The nanobody covered a largely hydrophobic helical patch on its target, a Roadblock/LAMTOR2 domain-containing protein from Myxococcia, along with a neighbouring strand and nearby loops. All structures and binding effects described here were computed, and none was measured.

Target sequence: MNSTARSPIRVTPLPRPGRRVAERRKQRSKGTGDAIELALSAAAQGSDLDVVLIADDYGMLVASSSTDLDLEMLAAITPIVSRGRAKATIKRNGEHRDLSVKSIKVLGETLHVAALGGQPSTRALGVMRSVTAARRILG

Starting nanobody: QWQLVESGGGLVQAGGSLRLSCTASGFIFSILPMGWYRQTAGNEREWVAFILPNGEEIYADSVKGRFTISRDNAKNTVYLQMNSLKPEDTAVYYCAAYDPRRRENSWGQGTPVTVSS

Backbone model:
């Protein structure tokens, strides 16, 4: 169990945009956040995956399927995996799970869709369905 | 200043093993993801393995089952145990520490590894 506070070790420069823009985006994110997370959960269930998540290019979690997993570190490595071969194996406590990542552009931002677990073909399908949902819902 | 010093590279026959070490200074080692990359001539550096502060190990598919990453926080050192080496593992291996202020890795000088057939 991670007992440390979830403060990211990544230091983002303080934003300079207006507060009204940030508040409007947060308000839209609540409705959009529910829709995207429902779609990701459907994709994960339909492909028998442990989790599907979306991370930005800085490794911050944008959205995920329903899960009890701690996603902070998984989101953090997703941009790194995407720049390599877009596949990785995660080992913790002797357990292995495969990760697949696909990068997309949405409204000028790079997002990374990552899927953990399942079999290679069903995981690929789950990633494709999640990409489609991300473009429709977050676009 | 962040400093990363790799060692342990060399020439080895295919099927052999090497253990790389990377000693770090100038930052709080225990809270950062640490990792290894490799680079062949004319190509970008390729991610090989990372170890996270919580102990999770993450491997590229090309090395899973053959390479093991570990860290010793008391010695500020990260290791890469490379077993069952293949000629395609020939590269310069770089230790990396993720610098969150720059949102990029800090790199060592690299340690060359040559795997002969």
């Amino acid at each position: 169990m991670n007992s440390t506070a979830r403060s990211p070790i990544r230091v983002t420069p303080l934003p300079r945009p207006g507060r009204r823009v940030a508040e409007r985006r947060k308000q839209r994110s609540k409705g959009t956040g529910d829709a995207i997370e429902l779609a990701l959960s459907a994709a994960a269930q339909g492909s028998d995956l442990d989790v599907v998540l979306i991370a930005d290019d800085y490794g911050m979690l944008v959205a995920s399927s329903s899960t009890d997993l701690d996603l902070e570190m998984l989101a953090a490595i997703t941009p790194i995996v995407s720049r390599g071969r877009a596949k990785a194996t995660i080992k913790r406590n002797g357990e292995h799970r495969d990760l697949s990542v696909k990068s997309i552009k949405v409204l000028g931002e790079t997002l990374h869709v990552a899927a953990l677990g399942g079999q290679p073909s069903t995981r690929a399908l789950g990633v494709m369905r999640s990409v489609t949902a991300a473009r429709r819902i977050l676009g | 200043q962040w400093q990363l010093v790799e060692s342990g590279g060399g020439l080895v026959q295919a099927g052999g093993s090497l253990r790389l070490s990377c000693t770090a200074s100038g930052f709080i080692f225990s809270i950062l993801p640490m990792g290894w990359y490799r680079q062949t001539a004319g190509n970008e550096r390729e991610w090989v393995a990372f170890i996270l502060p919580n102990g999770e190990e993450i491997y590229a598919d090309s090395v899973k089952g053959r390479f093991t990453i570990s860290r010793d926080n008391a010695k500020n050192t990260v290791y890469l145990q490379m077993n069952s080496l293949k000629p395609e593992d020939t590269a310069v291996y770089y230790c990396a520490a993720y610098d969150p202020r720059r949102r990029e890795n800090s790199w060592g000088q690299g340690t060359p590894v040559t795997v002969s057939s």

Numbering is sequential along each chain and follows no antibody scheme. In the starting model, the nanobody's CDR2 paired with the target strand at Thr89 and Lys91, while its hydrophobic side chains met the target's helical Met73, Ile77, Ile80 and Val81. Each design was built on the best so far, called the reference.

## Design 1: E57D

Glu57 in the nanobody's CDR2 lay against target Lys91, and their backbones shared a hydrogen bond. Taken alone, the E57D variant was predicted to bind less tightly than the reference, and it was dropped. No reliable pose emerged. Aspartate keeps the charge but is one carbon shorter, so it may have offered the lysine less surface.

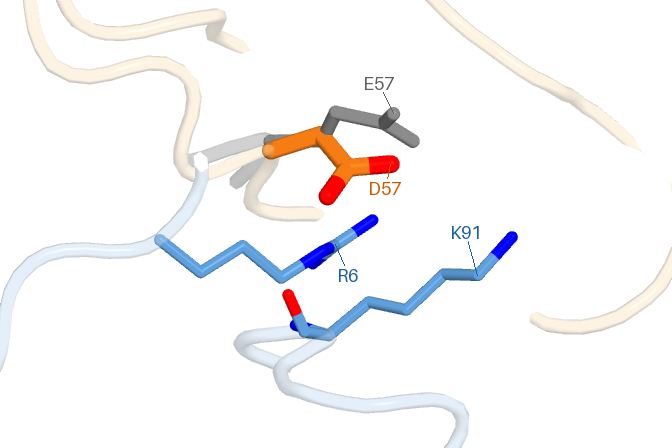
E57D is shown near target Arg6 and Lys91, with the old side chain gray, the new one orange and target residues blue. Dashes in these pictures mark polar contacts in a single prediction; only those that persist from model to model count as bonds in the text.

## Design 2: L32I and Y59F

Leu32 in CDR1 had no consistent target contact, while Tyr59 in CDR2 made a main-chain hydrogen bond with target Thr89. Following L32I and Y59F, the modelled complex was less stable, and neither substitution was kept. The nanobody's placement was uncertain, and this design alone could not separate the effect of altered branching from that of a missing hydroxyl.

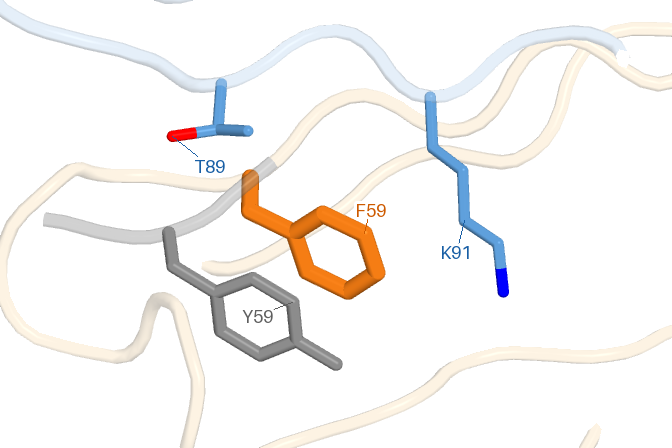
Y59F is shown with target Thr89 and Lys91.

## Design 3: P53T

Pro53 in CDR2 rested on Met73 in the target's helical patch. Next to the reference, the P53T variant was predicted to bind worse and was set aside. Its contacts could not be assigned. Threonine is more polar and leaves the backbone freer, so proline may have helped both by shaping the loop and by giving the methionine a nonpolar neighbour.

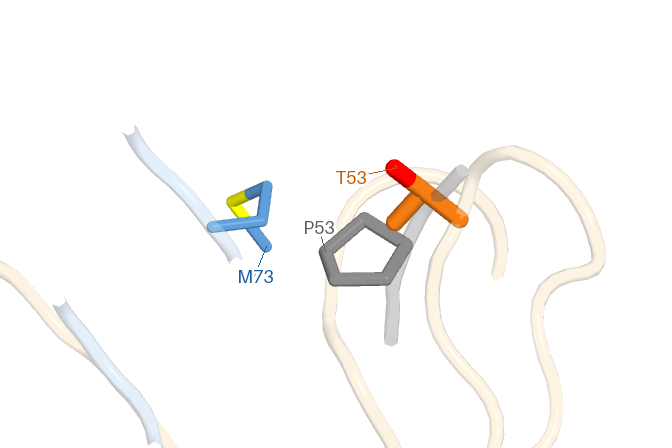
P53T is shown beside target Met73.

## Design 4: L52D and P100N

Leu52 in CDR2 also touched target Met73, whereas Pro100 in CDR3 had no regular partner. The form carrying L52D and P100N performed worse than the reference in the prediction and was discarded. It gave no dependable pose. Placing a carboxylate against methionine would plausibly be costly, although the two substitutions were not tested apart.

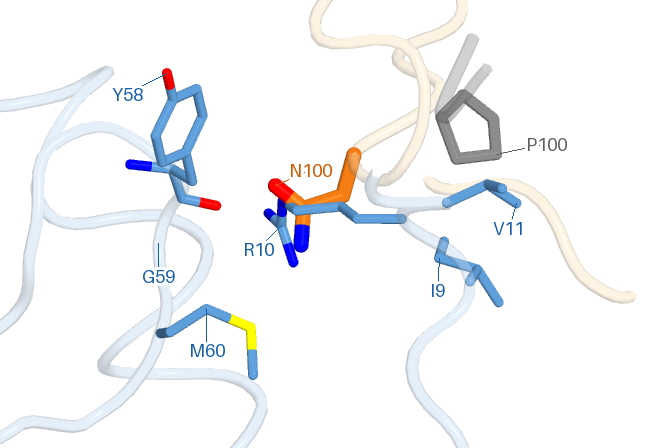
P100N, laid onto the reference pose, is shown with target Ile9, Arg10, Val11, Tyr58, Gly59 and Met60.

## Design 5: Y59R

The nanobody's Tyr59 held target Thr89 through its backbone. Modelling Y59R suggested poorer binding, so tyrosine stayed. The new interface was too uncertain to read. Arginine can make the same backbone bond, so the cost presumably came from the side chain, perhaps through losing the ring or adding positive charge near target Lys91.

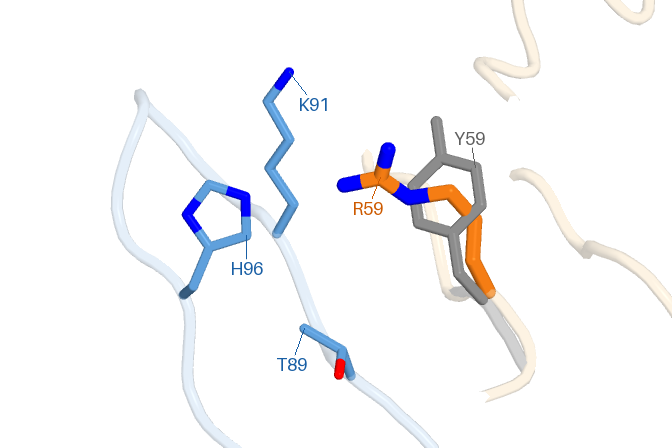
Y59R, laid onto the reference pose, is shown with target Thr89, Lys91 and His96.

## Design 6: N54I

The N54I variant replaced a CDR2 asparagine that made no lasting contact with the target. It was predicted to be a weaker binder than the reference and was not kept. It could not be placed reliably, and the contacts did not explain the loss. Asparagine accepts turn conformations that isoleucine disfavors, so loop shape was one possibility.

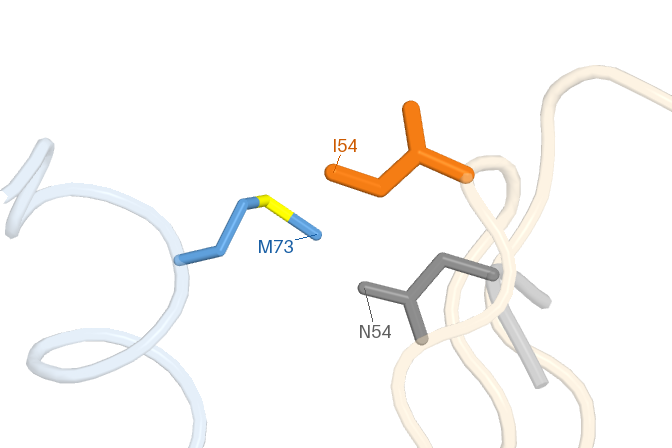
N54I is shown near target Met73.

## Design 7: Y59F

Y59F, now by itself, removed the hydroxyl from the nanobody residue whose backbone paired with target Thr89. The prediction was that this variant might well bind as tightly as the reference, which was retained. The pose shifted but the backbone bond survived, so the hydroxyl appeared dispensable. That pointed to L32I, alone or in combination, as the liability in design 2.

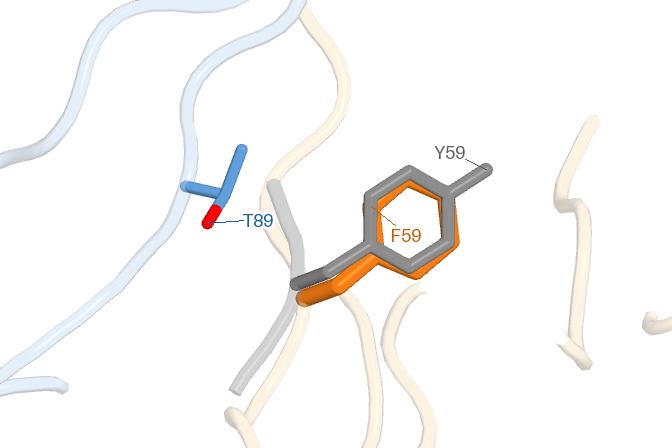
Y59F is shown beside target Thr89.

## Design 8: F50I

Phe50, at the start of CDR2, leaned on target Ile80. Following F50I, the computed complex was about equally stable, and the reference stood. Ile50 still reached target Ile80, with some repositioning of the nanobody. The contact seemed to need a hydrophobic side chain, though not necessarily an aromatic one.

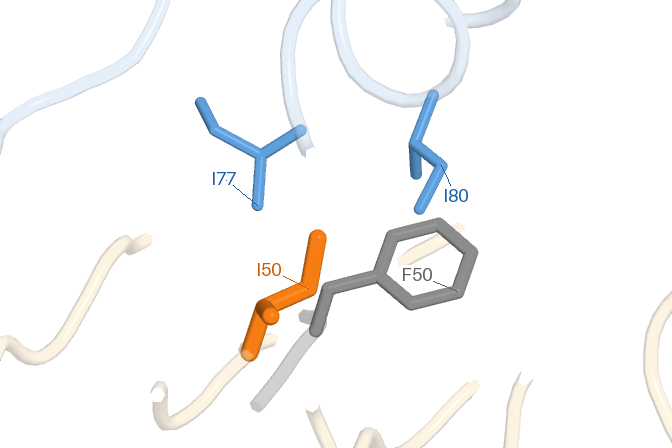
F50I is shown with target Ile77 and Ile80.

## Design 9: L32A and P100F

L32A trimmed a CDR1 side chain and P100F put an aromatic ring in CDR3, at positions that had not steadily engaged the target. Compared with the reference, the variant was expected to bind worse, and both substitutions were dropped. There was no trustworthy pose to interpret. Both designs altering Leu32 had lost ground, consistent with a role in supporting the nanobody's loops, but neither isolated it.

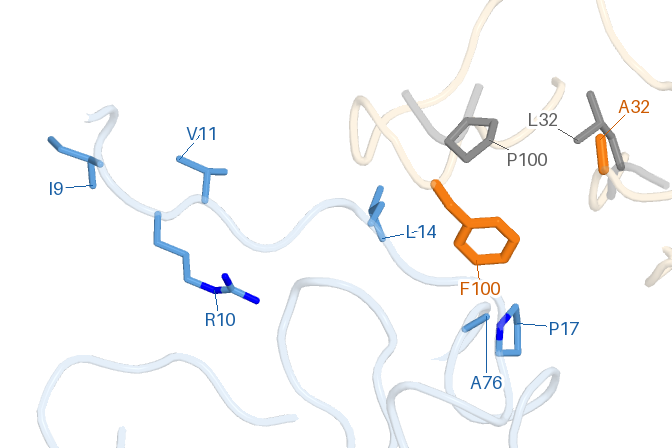
P100F and L32A are shown with target Ile9, Arg10, Val11, Leu14, Pro17 and Ala76.

## Design 10: I58F and R101M

Ile58 in CDR2 touched both Ile77 on the target's helix and Ile90 on its strand, while Arg101 in CDR3 had no persistent contact. The form with I58F and R101M was predicted to perform worse than the reference and went no further. Its binding mode was unresolved. Phenylalanine may have fitted poorly between helix and strand, though the lost CDR3 charge could also have mattered.

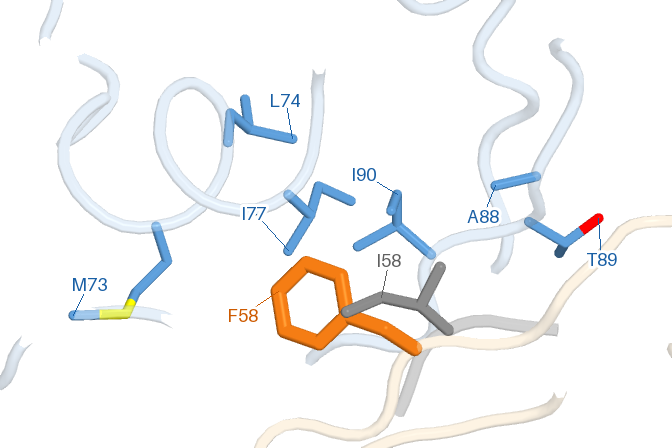
I58F is shown among target Met73, Leu74, Ile77, Ala88, Thr89 and Ile90.

## Design 11: E57L

E57L put a hydrophobic side chain in place of the nanobody glutamate that lay along target Lys91 and bonded to its backbone. The calculation suggested poorer binding, so the reference was unchanged. No clear pose was obtained. Losing a negative charge beside the lysine may have hurt in this sequence background, but there were no contacts to confirm it.

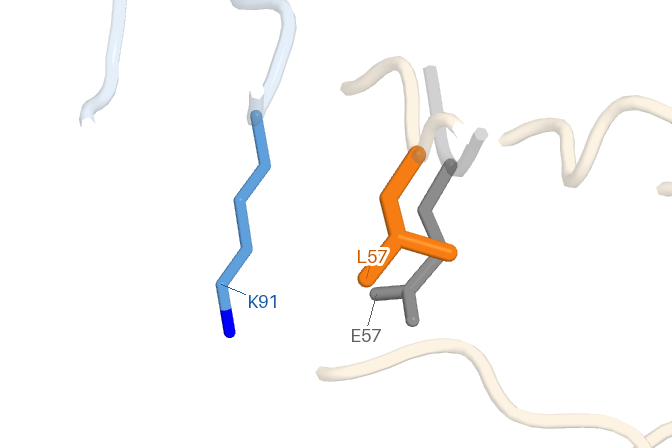
E57L is shown beside target Lys91.

## Design 12: R101M

The R101M variant changed only the CDR3 arginine, which had no regular target partner. It was predicted to be neither a stronger nor a weaker binder than the reference, and was not adopted. The pose moved, and Met101 likewise found no steady contact. This tolerance made I58F the likelier cause of the loss in design 10.

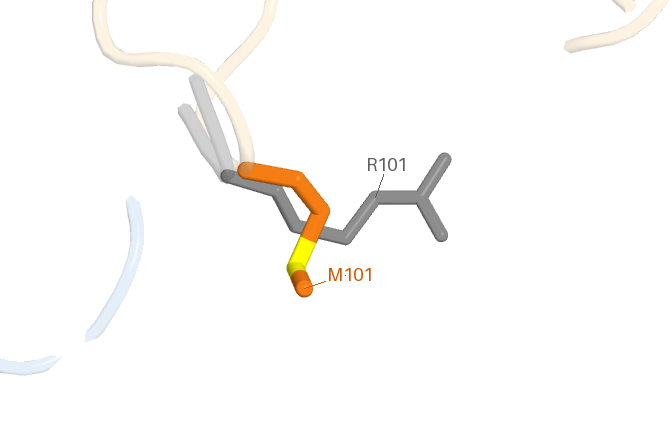
R101M is shown with the reference nanobody laid onto the new pose and no target residue close enough to draw.

## Design 13: P100Q

Pro100 in CDR3 had no stable hold on the target. On its own, P100Q gave a variant expected to bind about as tightly as the reference, which stayed in place. Gln100 reached Ala76 on the target's helix. Proline was apparently not essential, and a longer side chain could span the gap, though this contact brought no evident benefit.

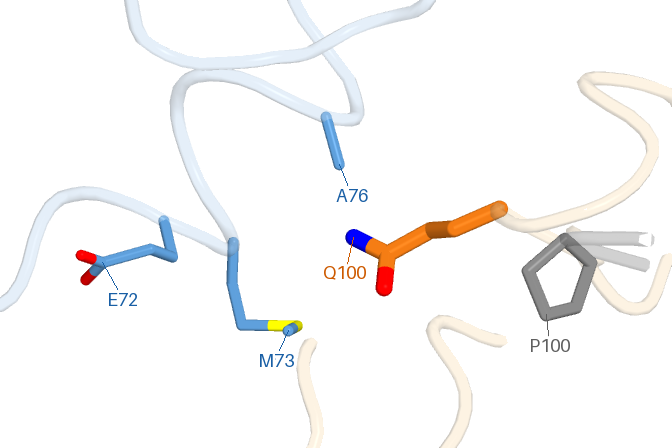
P100Q is shown with target Glu72, Met73 and Ala76, with the reference nanobody laid onto the new pose.

## Design 14: I58L

I58L moved the branch point of the nanobody side chain lying against target Ile77 and Ile90. After this substitution, the modelled complex was less stable, and isoleucine was retained. The leucine's contacts could not be established. Since the two residues match in size and are similarly hydrophobic, the site probably selected for shape, in keeping with design 10.

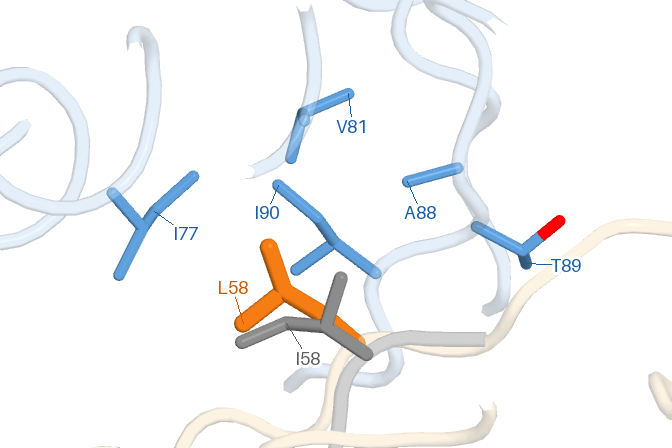
I58L is shown among target Ile77, Val81, Ala88, Thr89 and Ile90.

## Design 15: F50W

F50W enlarged the CDR2 ring that rested on target Ile80. Next to the reference, the variant was predicted to bind worse and was left behind. It lacked a well-defined pose. With isoleucine and phenylalanine both tolerated here, tryptophan may simply have exceeded the available space.

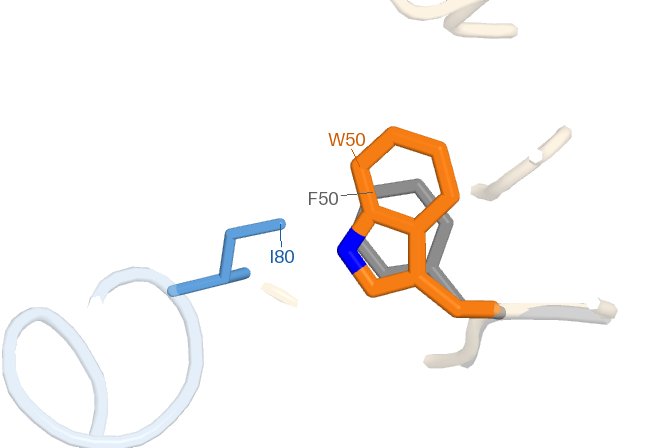
F50W, laid onto the reference pose, is shown with target Ile80.

## Design 16: E56D and P100R

Glu56 in CDR2 lay against target Arg92 and formed a salt bridge with it, while Pro100 in CDR3 had no steady partner. The form carrying E56D and P100R performed far better in the prediction and became the new reference.

Asp56 kept both interactions with target Arg92 and also touched target Ile90, and Arg100 reached target Ala76. The shorter acid may have drawn CDR2 closer to the strand, while arginine may have given CDR3 a hold on the helix. Glutamine had reached the same alanine without benefit, so that contact alone was an unlikely explanation. Neither substitution was tested singly, and the credit belonged to the pair.

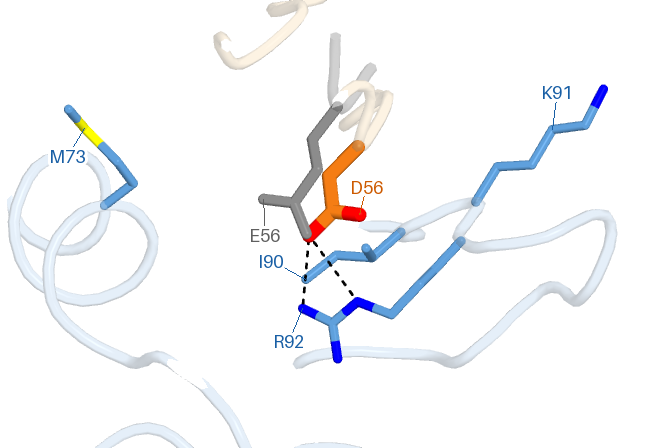
E56D is shown with target Met73, Ile90, Lys91 and Arg92.

## Design 17: E57L

E57L was now made in the nanobody carrying Asp56 and Arg100, where Glu57 still lay along target Lys91 and bonded to its backbone. Modelling suggested far better binding, and the substitution was carried forward.

Leu57 preserved both interactions, and in CDR3, Arg103 gained a hydrogen bond to target Tyr58. The same substitution had been unfavorable in design 11, so its effect depended on the background. Perhaps, once the nanobody was better seated, leucine could exploit the lysine's aliphatic stem and the negative charge was no longer needed. The local contacts alone did not explain the reversal.

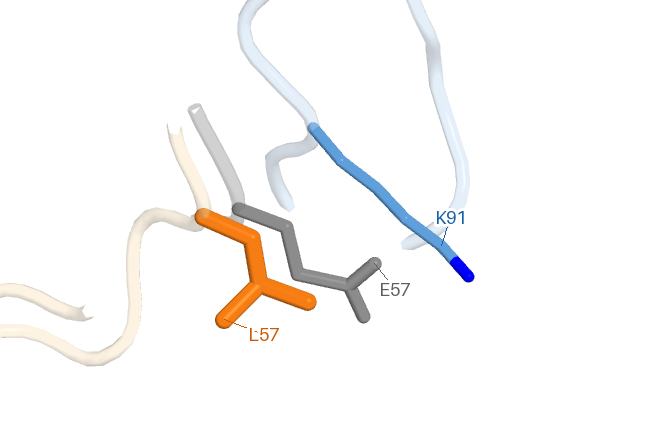
E57L is shown against target Lys91.

## Design 18: L52M

The L52M variant was built from a reference in which Leu52 of CDR2 touched target Met73 and Ile77. It was predicted to be the stronger binder, and the substitution was kept. Met52 held both contacts and added target Ala76, while the nanobody's Ile58 regained the contact with target Ile77 seen in the starting model. Methionine's longer, unbranched chain probably followed the helix surface more closely.

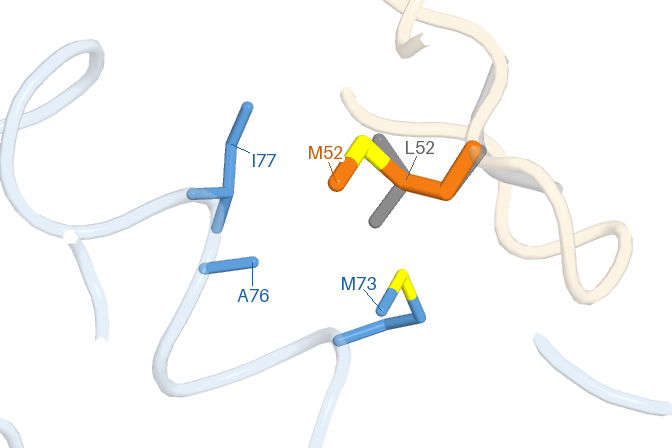
L52M is shown with target Met73, Ala76 and Ile77.

## What the target wants from a binder

Design 18 was the best overall. It carried L52M, E56D, E57L and P100R, had a confidently modelled interface, and was predicted to bind far better than the start.

Final nanobody: QWQLVESGGGLVQAGGSLRLSCTASGFIFSILPMGWYRQTAGNEREWVAFIMPNGDLIYADSVKGRFTISRDNAKNTVYLQMNSLKPEDTAVYYCAAYDRRRRENSWGQGTPVTVSS

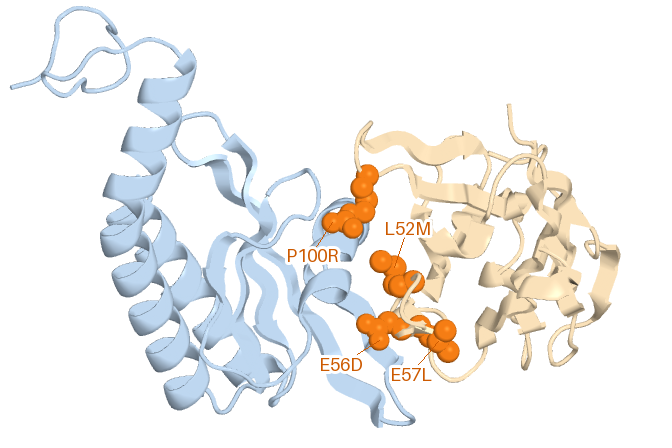
The whole final complex is shown with the target pale blue, the nanobody pale orange and the side chains that differ from the start as orange spheres.

The predictions favored close-fitting hydrophobic cover over the target's helical patch. The nanobody's Trp47 met target Ile80, Val81 and Ala88 and hydrogen-bonded to the Ile80 backbone, while its Phe50 and Tyr98 also covered Ile80. Nanobody position 50 accepted phenylalanine or isoleucine, 52 preferred methionine to leucine, 53 preferred proline to threonine, and 58 did best with isoleucine.

Along the strand, the models favored backbone pairing of nanobody residues 57 and 59 with target Lys91 and Thr89. An aromatic ring suited position 59, and leucine helped at 57 only once Asp56 and Arg100 were present. Charged side chains secured the edges: the nanobody's Asp56, Lys64 and Arg103 formed salt bridges with target Arg92, Asp98 and Asp57, respectively, and its Arg100 hydrogen-bonded to the backbone of target Gly59.

In the starting nanobody, the predictions disfavored tryptophan at 50, threonine at 53, isoleucine at 54, aspartate or leucine at 57, leucine at 58 and arginine at 59. Paired substitutions also cast doubt on aspartate at 52, phenylalanine at 58 and changes to Leu32. As position 57 showed, such preferences could change with the rest of the interface.